# Editing a minibinder against arsenate reductase

The surface this binder covers on arsenate reductase, from Pseudomonadota, spans helices, loops and a short stretch of strand. It mixes hydrophobic side chains with charged ones, most of them acidic. All structures and outcomes here are computed, so the verdicts reflect predictions rather than measured affinities.

Target sequence: MITVYGIPNCDTVKKARKWLDERGVTYSFHDFKKGGLTPERAADWIAELGVEKVVNKRGTTWKKLDPAIQESVTDTTAPALLASHTSLVKRPVIDLGEIRLIGFDKSVQADLEALLD

Starting binder, 65 residues: MNPHEEFFEYLRRNGLLDNFMSEFRREIRREGDEDASDDRLRIRLRIHILKYRRRLEREERRRRQ

Predicted complex (target, then binder):
Amino acid sequence: MITVYGIPNCDTVKKARKWLDERGVTYSFHDFKKGGLTPERAADWIAELGVEKVVNKRGTTWKKLDPAIQESVTDTTAPALLASHTSLVKRPVIDLGEIRLIGFDKSVQADLEALLD
Amino acid sequence: MNPHEEFFEYLRRNGLLDNFMSEFRREIRREGDEDASDDRLRIRLRIHILKYRRRLEREERRRRQ
Repeated sequence: MITVYGIPNCDTVKKARKWLDERGVTYSFHDFKKGGLTPERAADWIAELGVEKVVNKRGTTWKKLDPAIQESVTDTTAPALLASHTSLVKRPVIDLGEIRLIGFDKSVQADLEALLD
Repeated sequence: MNPHEEFFEYLRRNGLLDNFMSEFRREIRREGDEDASDDRLRIRLRIHILKYRRRLEREERRRRQ
């Protein structure tokens, strides 16, 4: 089963969902604002992809964090932080079962084309 | 040169290609995909490439700490 994680009003999430819809791909959508994110799931994503790929440091949520928290983010501390501040997760996370993709740039699109066709 | 050719050349230069191929063959046997179609094997190989690359990146992150 394919699951897309994000928020519905994010432009990148909309682009990914439209891309999947146009190809007739069946997926579930997980809205972070409604369903949240468990620390366990966040830890799994970070182990697979690395904290640098998962954590969004460009947005206002990151910039408003206490600098001590910003400096202490590691693979160990990030799961709880992301669970309490889901806007810090880069969007979308596309869970294909065996592997996760994050974002929706050309590289992610190429991987999806190869893995879904 | 496509991205996967560069990755395989990197593996070869670093003495990792045999290990990569051995792991892939074991994974195919474990999953029961030995008789899978060419298309299914291609998909399985793409997944193995991504997983192997992510493991190397994780090891690199640990070395930098």

The binder starts with its third helix against the target. Its Arg46, Ile47, Leu50 and Lys51 cover a patch formed by target Glu98, Ile99, Asp111, Ala114 and Leu115. Each round edits the working design, the best variant so far, and is judged against it.

## Round 1: I43R, L50Y and R61I

Do these edits weaken or strengthen binding?

Prediction: They weaken it greatly.

Beforehand, binder Ile43 grazes target Ala114 and Leu115, Leu50 rests on target Ile99 and Asp111, and Arg61 meets target Gly50. The variant cannot be placed reliably, so no single edit can be blamed.

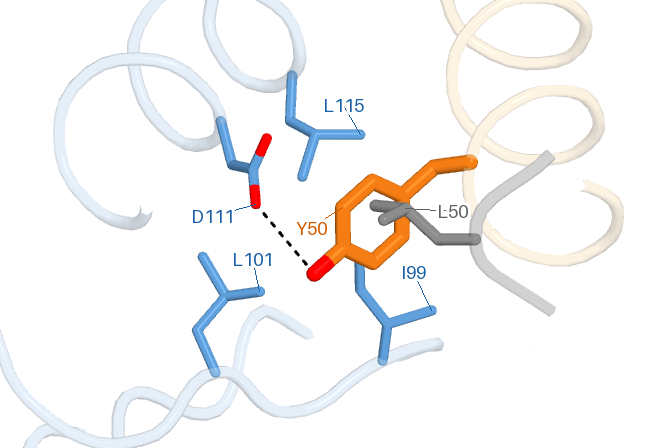
L50Y beside target Ile99, Leu101, Asp111 and Leu115, with the old side chain gray, the new one orange and target residues blue. The close-ups each come from a single predicted structure, whose polar contacts are dashed; the discussion ignores those that don't recur across predictions.

## Round 2: R42Y, I43W and R46K

True or false: this variant binds less tightly than the working design.

Prediction: True, it binds less tightly.

Binder Arg46 has the trio's main contacts, including a salt bridge to target Asp111. Lysine keeps the charge while the other edits add aromatic bulk, but without a dependable pose the cause stays open.

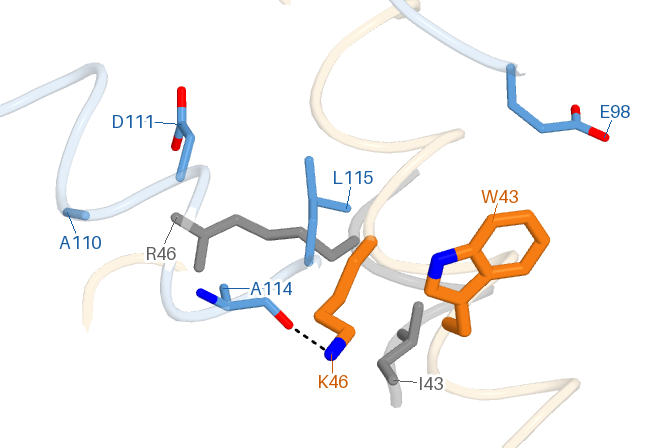
R46K and I43W near target Glu98, Asp111, Ala114 and Leu115.

## Round 3: I43L, R44E and K51N

Would these edits count as affinity-maturing?

Prediction: No, they erode affinity severely.

Binder Arg44 and Lys51 both form salt bridges with target Glu98. Reversing one charge and removing the other plausibly hurts beside this acidic loop, though the variant's placement is uncertain.

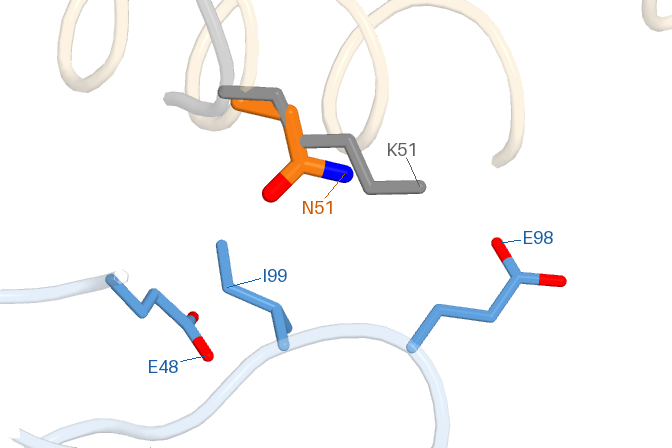
K51N near target Glu48, Glu98 and Ile99.

## Round 4: L50I

Does the L50I variant bind more tightly than the working design?

Prediction: Yes, far more tightly.

Binder Ile50 keeps leucine's contacts with target Ile99 and Asp111 and adds Leu115. Branching closer to the backbone may fit this largely hydrophobic patch better.

Elsewhere, binder Pro3 settles against target Ala110, His4 hydrogen-bonds to target Asp111, and Arg40 pairs with target Glu98, while binder Arg46 releases target Asp111 and Leu115. L50I joins the working design.

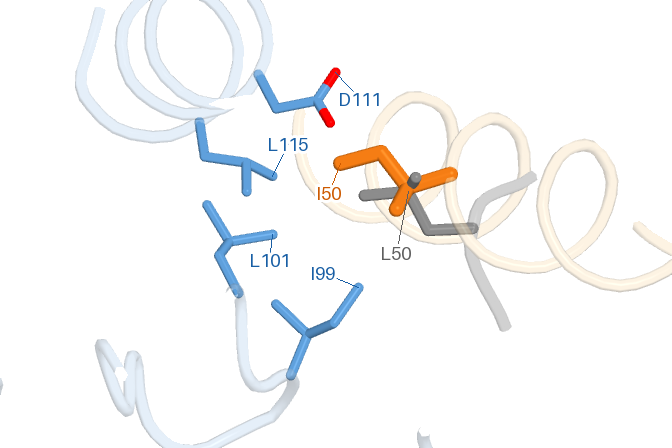
L50I among target Ile99, Leu101, Asp111 and Leu115.

## Round 5: E31L, D33L and R46L

What impact do these edits have on binding strength?

Prediction: It decreases sharply.

Binder Leu46 lies against target Ala114 and Leu115, giving up arginine's hydrogen bond to the Ala114 backbone and salt bridge to target Asp117. The binder's Pro3, His4 and Arg40 contacts also vanish. Its positions 31 and 33 make no lasting target contact, but could matter indirectly.

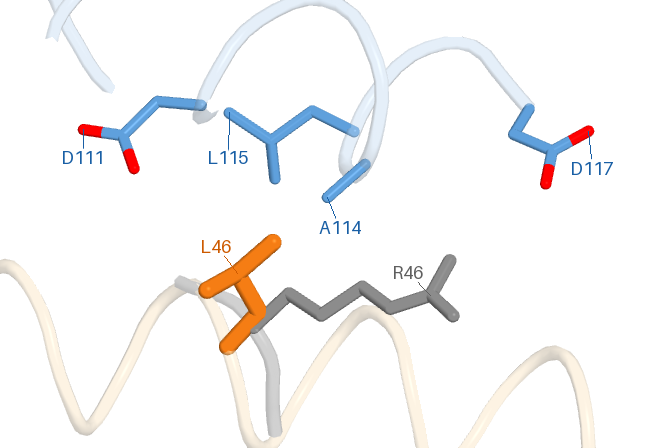
R46L near target Asp111, Ala114, Leu115 and Asp117.

## Round 6: I43T

What does I43T mean for binding?

Prediction: Decline.

Like isoleucine, binder Thr43 touches target Leu115, but the pose shifts. Binder Arg46 regains target Asp111, while the Pro3, His4 and Arg40 contacts disappear and binder Glu27 approaches the like-charged target Glu98. That rearrangement may explain the cost.

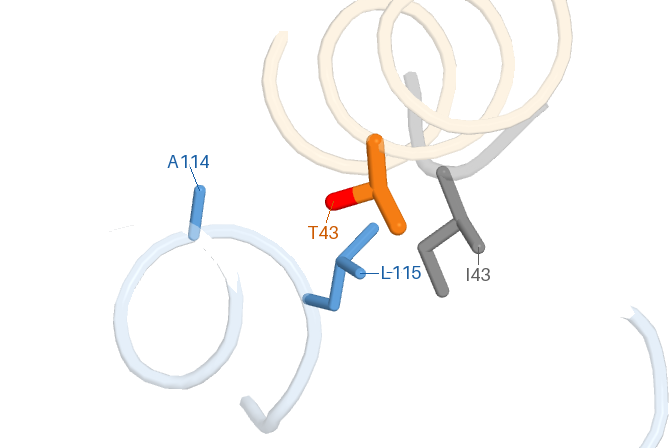
I43T beside target Ala114 and Leu115.

## Round 7: F8L, I43T and R46L

Does this combination weaken or strengthen binding?

Prediction: It strengthens binding.

Binder Leu46 trades arginine's polar bonds for hydrophobic contact with target Ala114 and Leu115. Thr43 only brushes target Glu98, and binder position 8 stays off the interface. Binder Pro3 leaves target Ala110, and Ile47 leaves target Leu115.

Unlike in rounds 5 and 6, the binder's His4 and Arg40 contacts survive, which may help, although no edit can take sole credit. All three enter the working design.

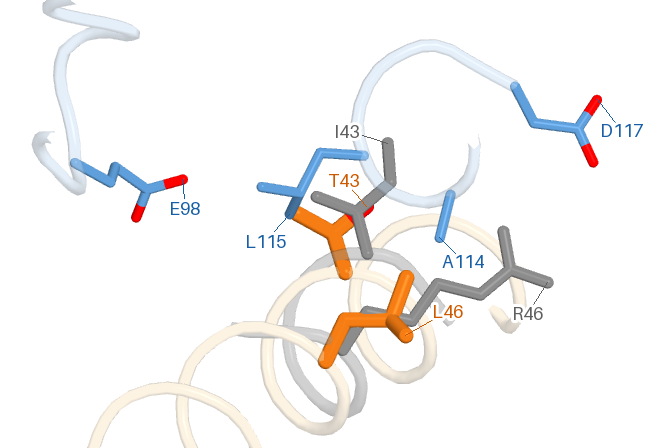
R46L and I43T near target Glu98, Ala114, Leu115 and Asp117.

## Round 8: H4R

True or false: H4R loosens binding relative to the working design.

Prediction: True, by a wide margin.

His4, on the binder's first helix, hydrogen-bonds to target Asp111, whereas Arg4 finds no stable partner. Geometry seems to matter more here than positive charge.

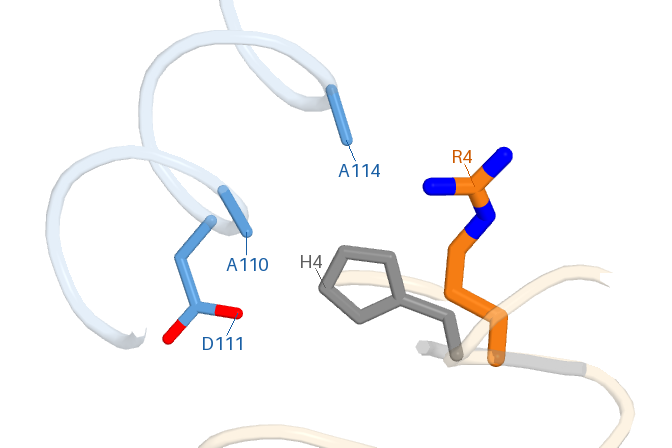
H4R near target Ala110, Asp111 and Ala114.

## Round 9: H4F

Is H4F an affinity-maturing edit?

Prediction: No, it erodes affinity.

Binder Phe4 leans on target Asp111 and Ala114 but cannot make histidine's hydrogen bond. The ring's packing may partly compensate, which would fit a smaller loss than with arginine.

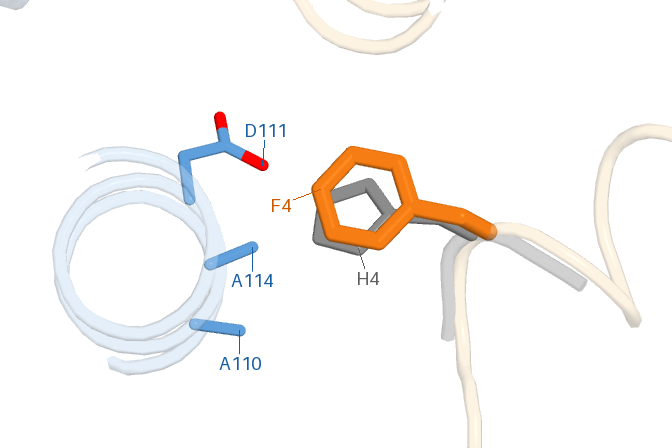
H4F beside target Ala110, Asp111 and Ala114.

## Round 10: H4S, I50F and E57F

Does this variant hold the target more tightly than the working design?

Prediction: No, binding is much weaker.

The edits replace the binder's hydrogen-bonding His4, its packed Ile50 and its Glu57, which pairs with target Lys53. No trustworthy pose emerges, and their effects cannot be separated.

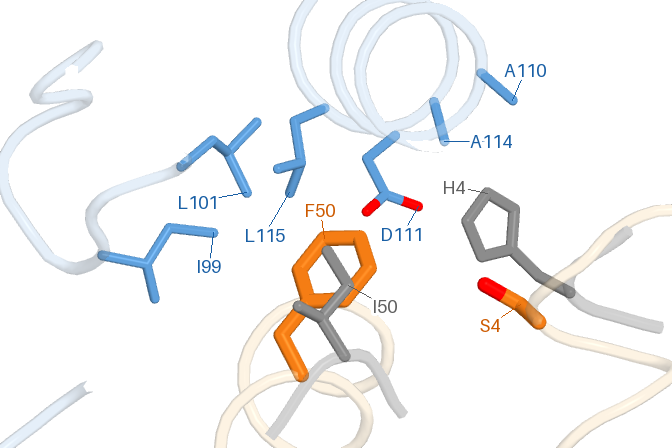
I50F and H4S with target Ile99, Leu101, Ala110, Asp111, Ala114 and Leu115.

## Round 11: E9D, R42L and K51R

How do these edits affect binding strength?

Prediction: It falls steeply.

Binder Leu42 loses arginine's hydrogen bond to the target's Ala114 backbone. Arg51 exchanges lysine's packing against target Ile99 for a hydrogen bond to the target's Glu98 backbone. Either could be costly, while binder position 9 stays off the interface.

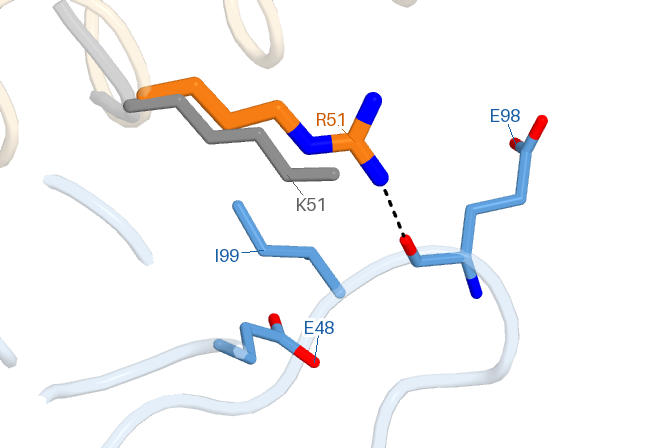
K51R near target Glu48, Glu98 and Ile99.

## Round 12: I50N

What, briefly, is the binding consequence of I50N?

Prediction: A large decline.

Binder Ile50 nestles against target Ile99, Asp111 and Leu115, and with asparagine the binder has no clear placement. A polar amide, though similar in size, probably suits the two hydrophobic neighbors poorly.

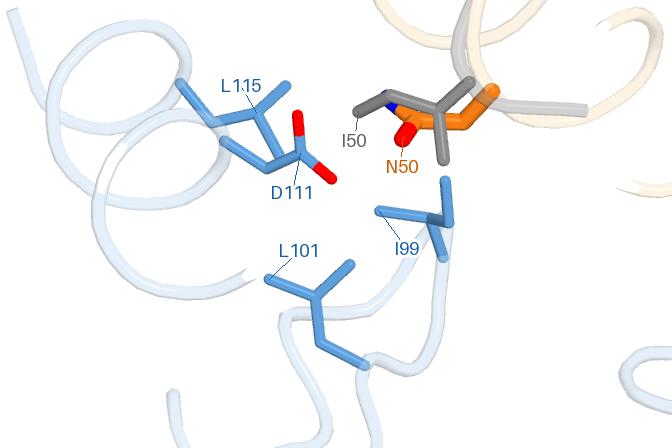
I50N laid onto the earlier design's pose, with target Ile99, Leu101, Asp111 and Leu115.

## Round 13: R53N

Does R53N weaken or strengthen binding?

Prediction: It weakens binding greatly.

Binder Arg53 forms a salt bridge with target Asp111 that the shorter, neutral asparagine cannot. The pose shifts, and despite some new contacts, binder Arg40, Ile47 and Ile50 lose target Glu98, Ile99 and Asp111, respectively. The bridge may hold the helix in position.

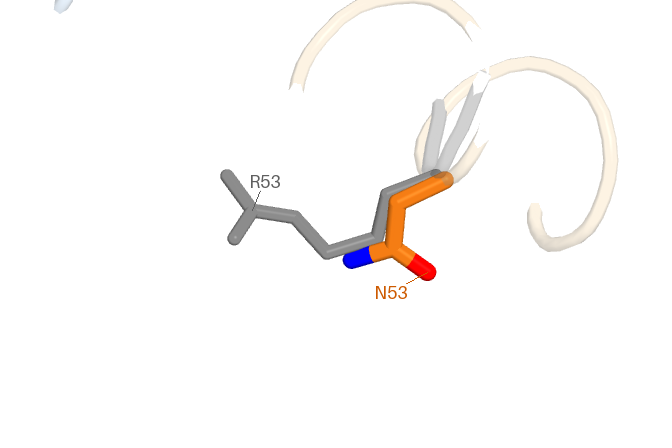
R53N, with the old binder laid onto the new pose and no target residue close enough to draw.

## Round 14: E31L, L46K and I49S

True or false: this variant binds less tightly than the working design.

Prediction: True, far less tightly.

Binder Lys46 still touches target Ala114 and adds a backbone hydrogen bond, but loses target Leu115. The binder's His4 hydrogen bond also goes. Its positions 31 and 49 have no steady partner before or after, though they might affect the fold.

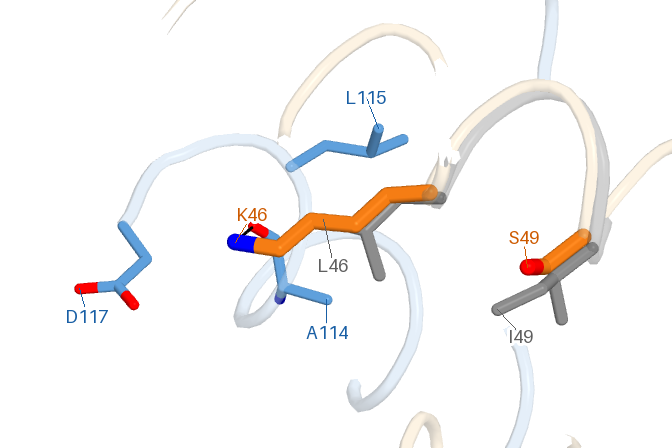
L46K and I49S with target Ala114, Leu115 and Asp117.

## Round 15: H4I, R40D and R53A

Would this set mature affinity?

Prediction: No, it erodes affinity heavily.

Binder positions 4 and 53 lose their bonds to target Asp111, and position 40 loses its bridge to target Glu98. The pose shifts and binder Lys51 pairs with Glu98 instead, apparently too little to compensate.

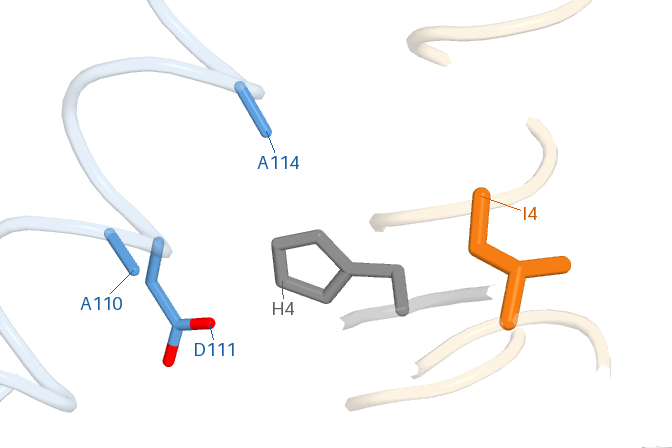
H4I near target Ala110, Asp111 and Ala114.

## Round 16: H4F, D39E and R42L

Does this variant bind more tightly than the working design?

Prediction: No, binding is far weaker.

Binder Phe4 again swaps a hydrogen bond for packing, Leu42 loses arginine's bond to the target's Ala114 backbone, and position 39 remains unengaged. The drop exceeds that of H4F alone, suggesting a cost from R42L, D39E or both.

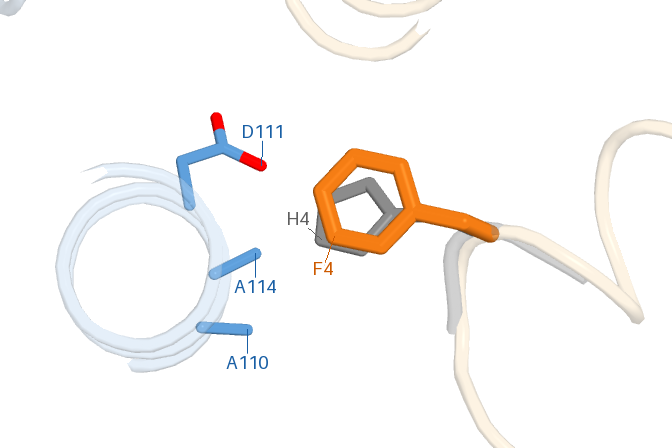
H4F with target Ala110, Asp111 and Ala114.

## Round 17: E57D

What impact does E57D have on binding strength?

Prediction: It is essentially unaffected.

The shorter binder Asp57 loses glutamate's salt bridge to target Lys53, suggesting that this pair contributes little. The working design keeps Glu57.

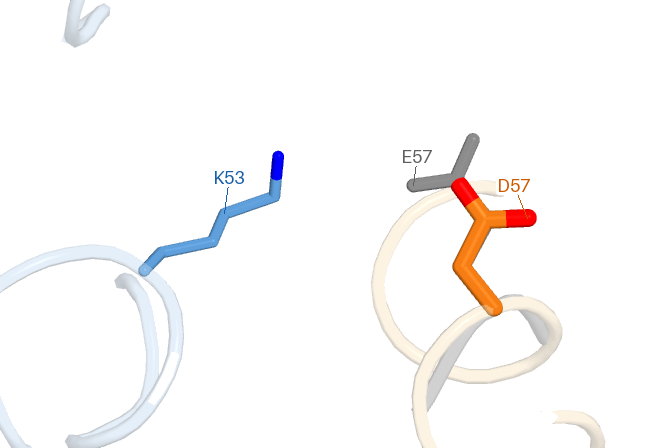
E57D near target Lys53.

## The resulting design: F8L, I43T, R46L and L50I

The round 7 variant ranks best overall. It is predicted to bind far better than the start, with a confidently modelled interface.

Final sequence: MNPHEEFLEYLRRNGLLDNFMSEFRREIRREGDEDASDDRLRTRLLIHIIKYRRRLEREERRRRQ

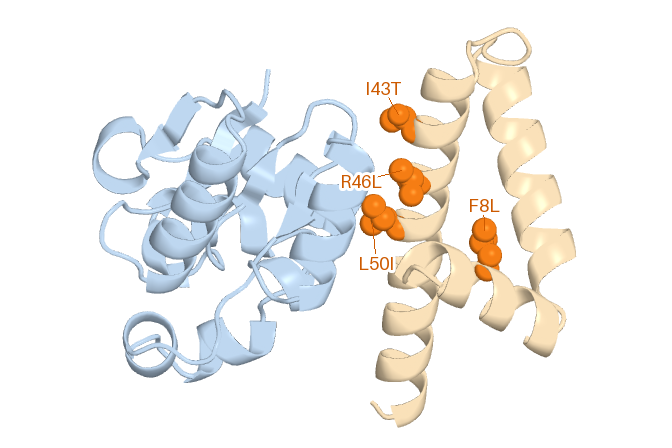
The whole final complex, with the target pale blue, the binder pale orange and side chains that differ from the start as orange spheres.

## What this target wants from a binder

The predictions favor an aliphatic center on the binder's third helix, with Leu46, Ile47 and Ile50 covering target Ile99, Ala114 and Leu115. Isoleucine at 50 is the clearest preference, while Leu46 succeeds only in combination with F8L and I43T.

Around that center, they favor well-placed partners for the target's acids, especially binder His4 and Arg53 for target Asp111. Binder Arg40 pairs with target Glu98, Arg42 bonds to the target's Ala114 backbone, and Lys51 lies on target Ile99, though none is tested alone. Binder Arg54, never edited, bridges to target Glu48, and position 57 tolerates a shorter acid.

The predictions argue against asparagine at binder position 50, and more tentatively against aromatic rings there, which appear only alongside other edits. They also disfavor giving up either polar bond to target Asp111, even when the replacement offers positive charge or extra packing.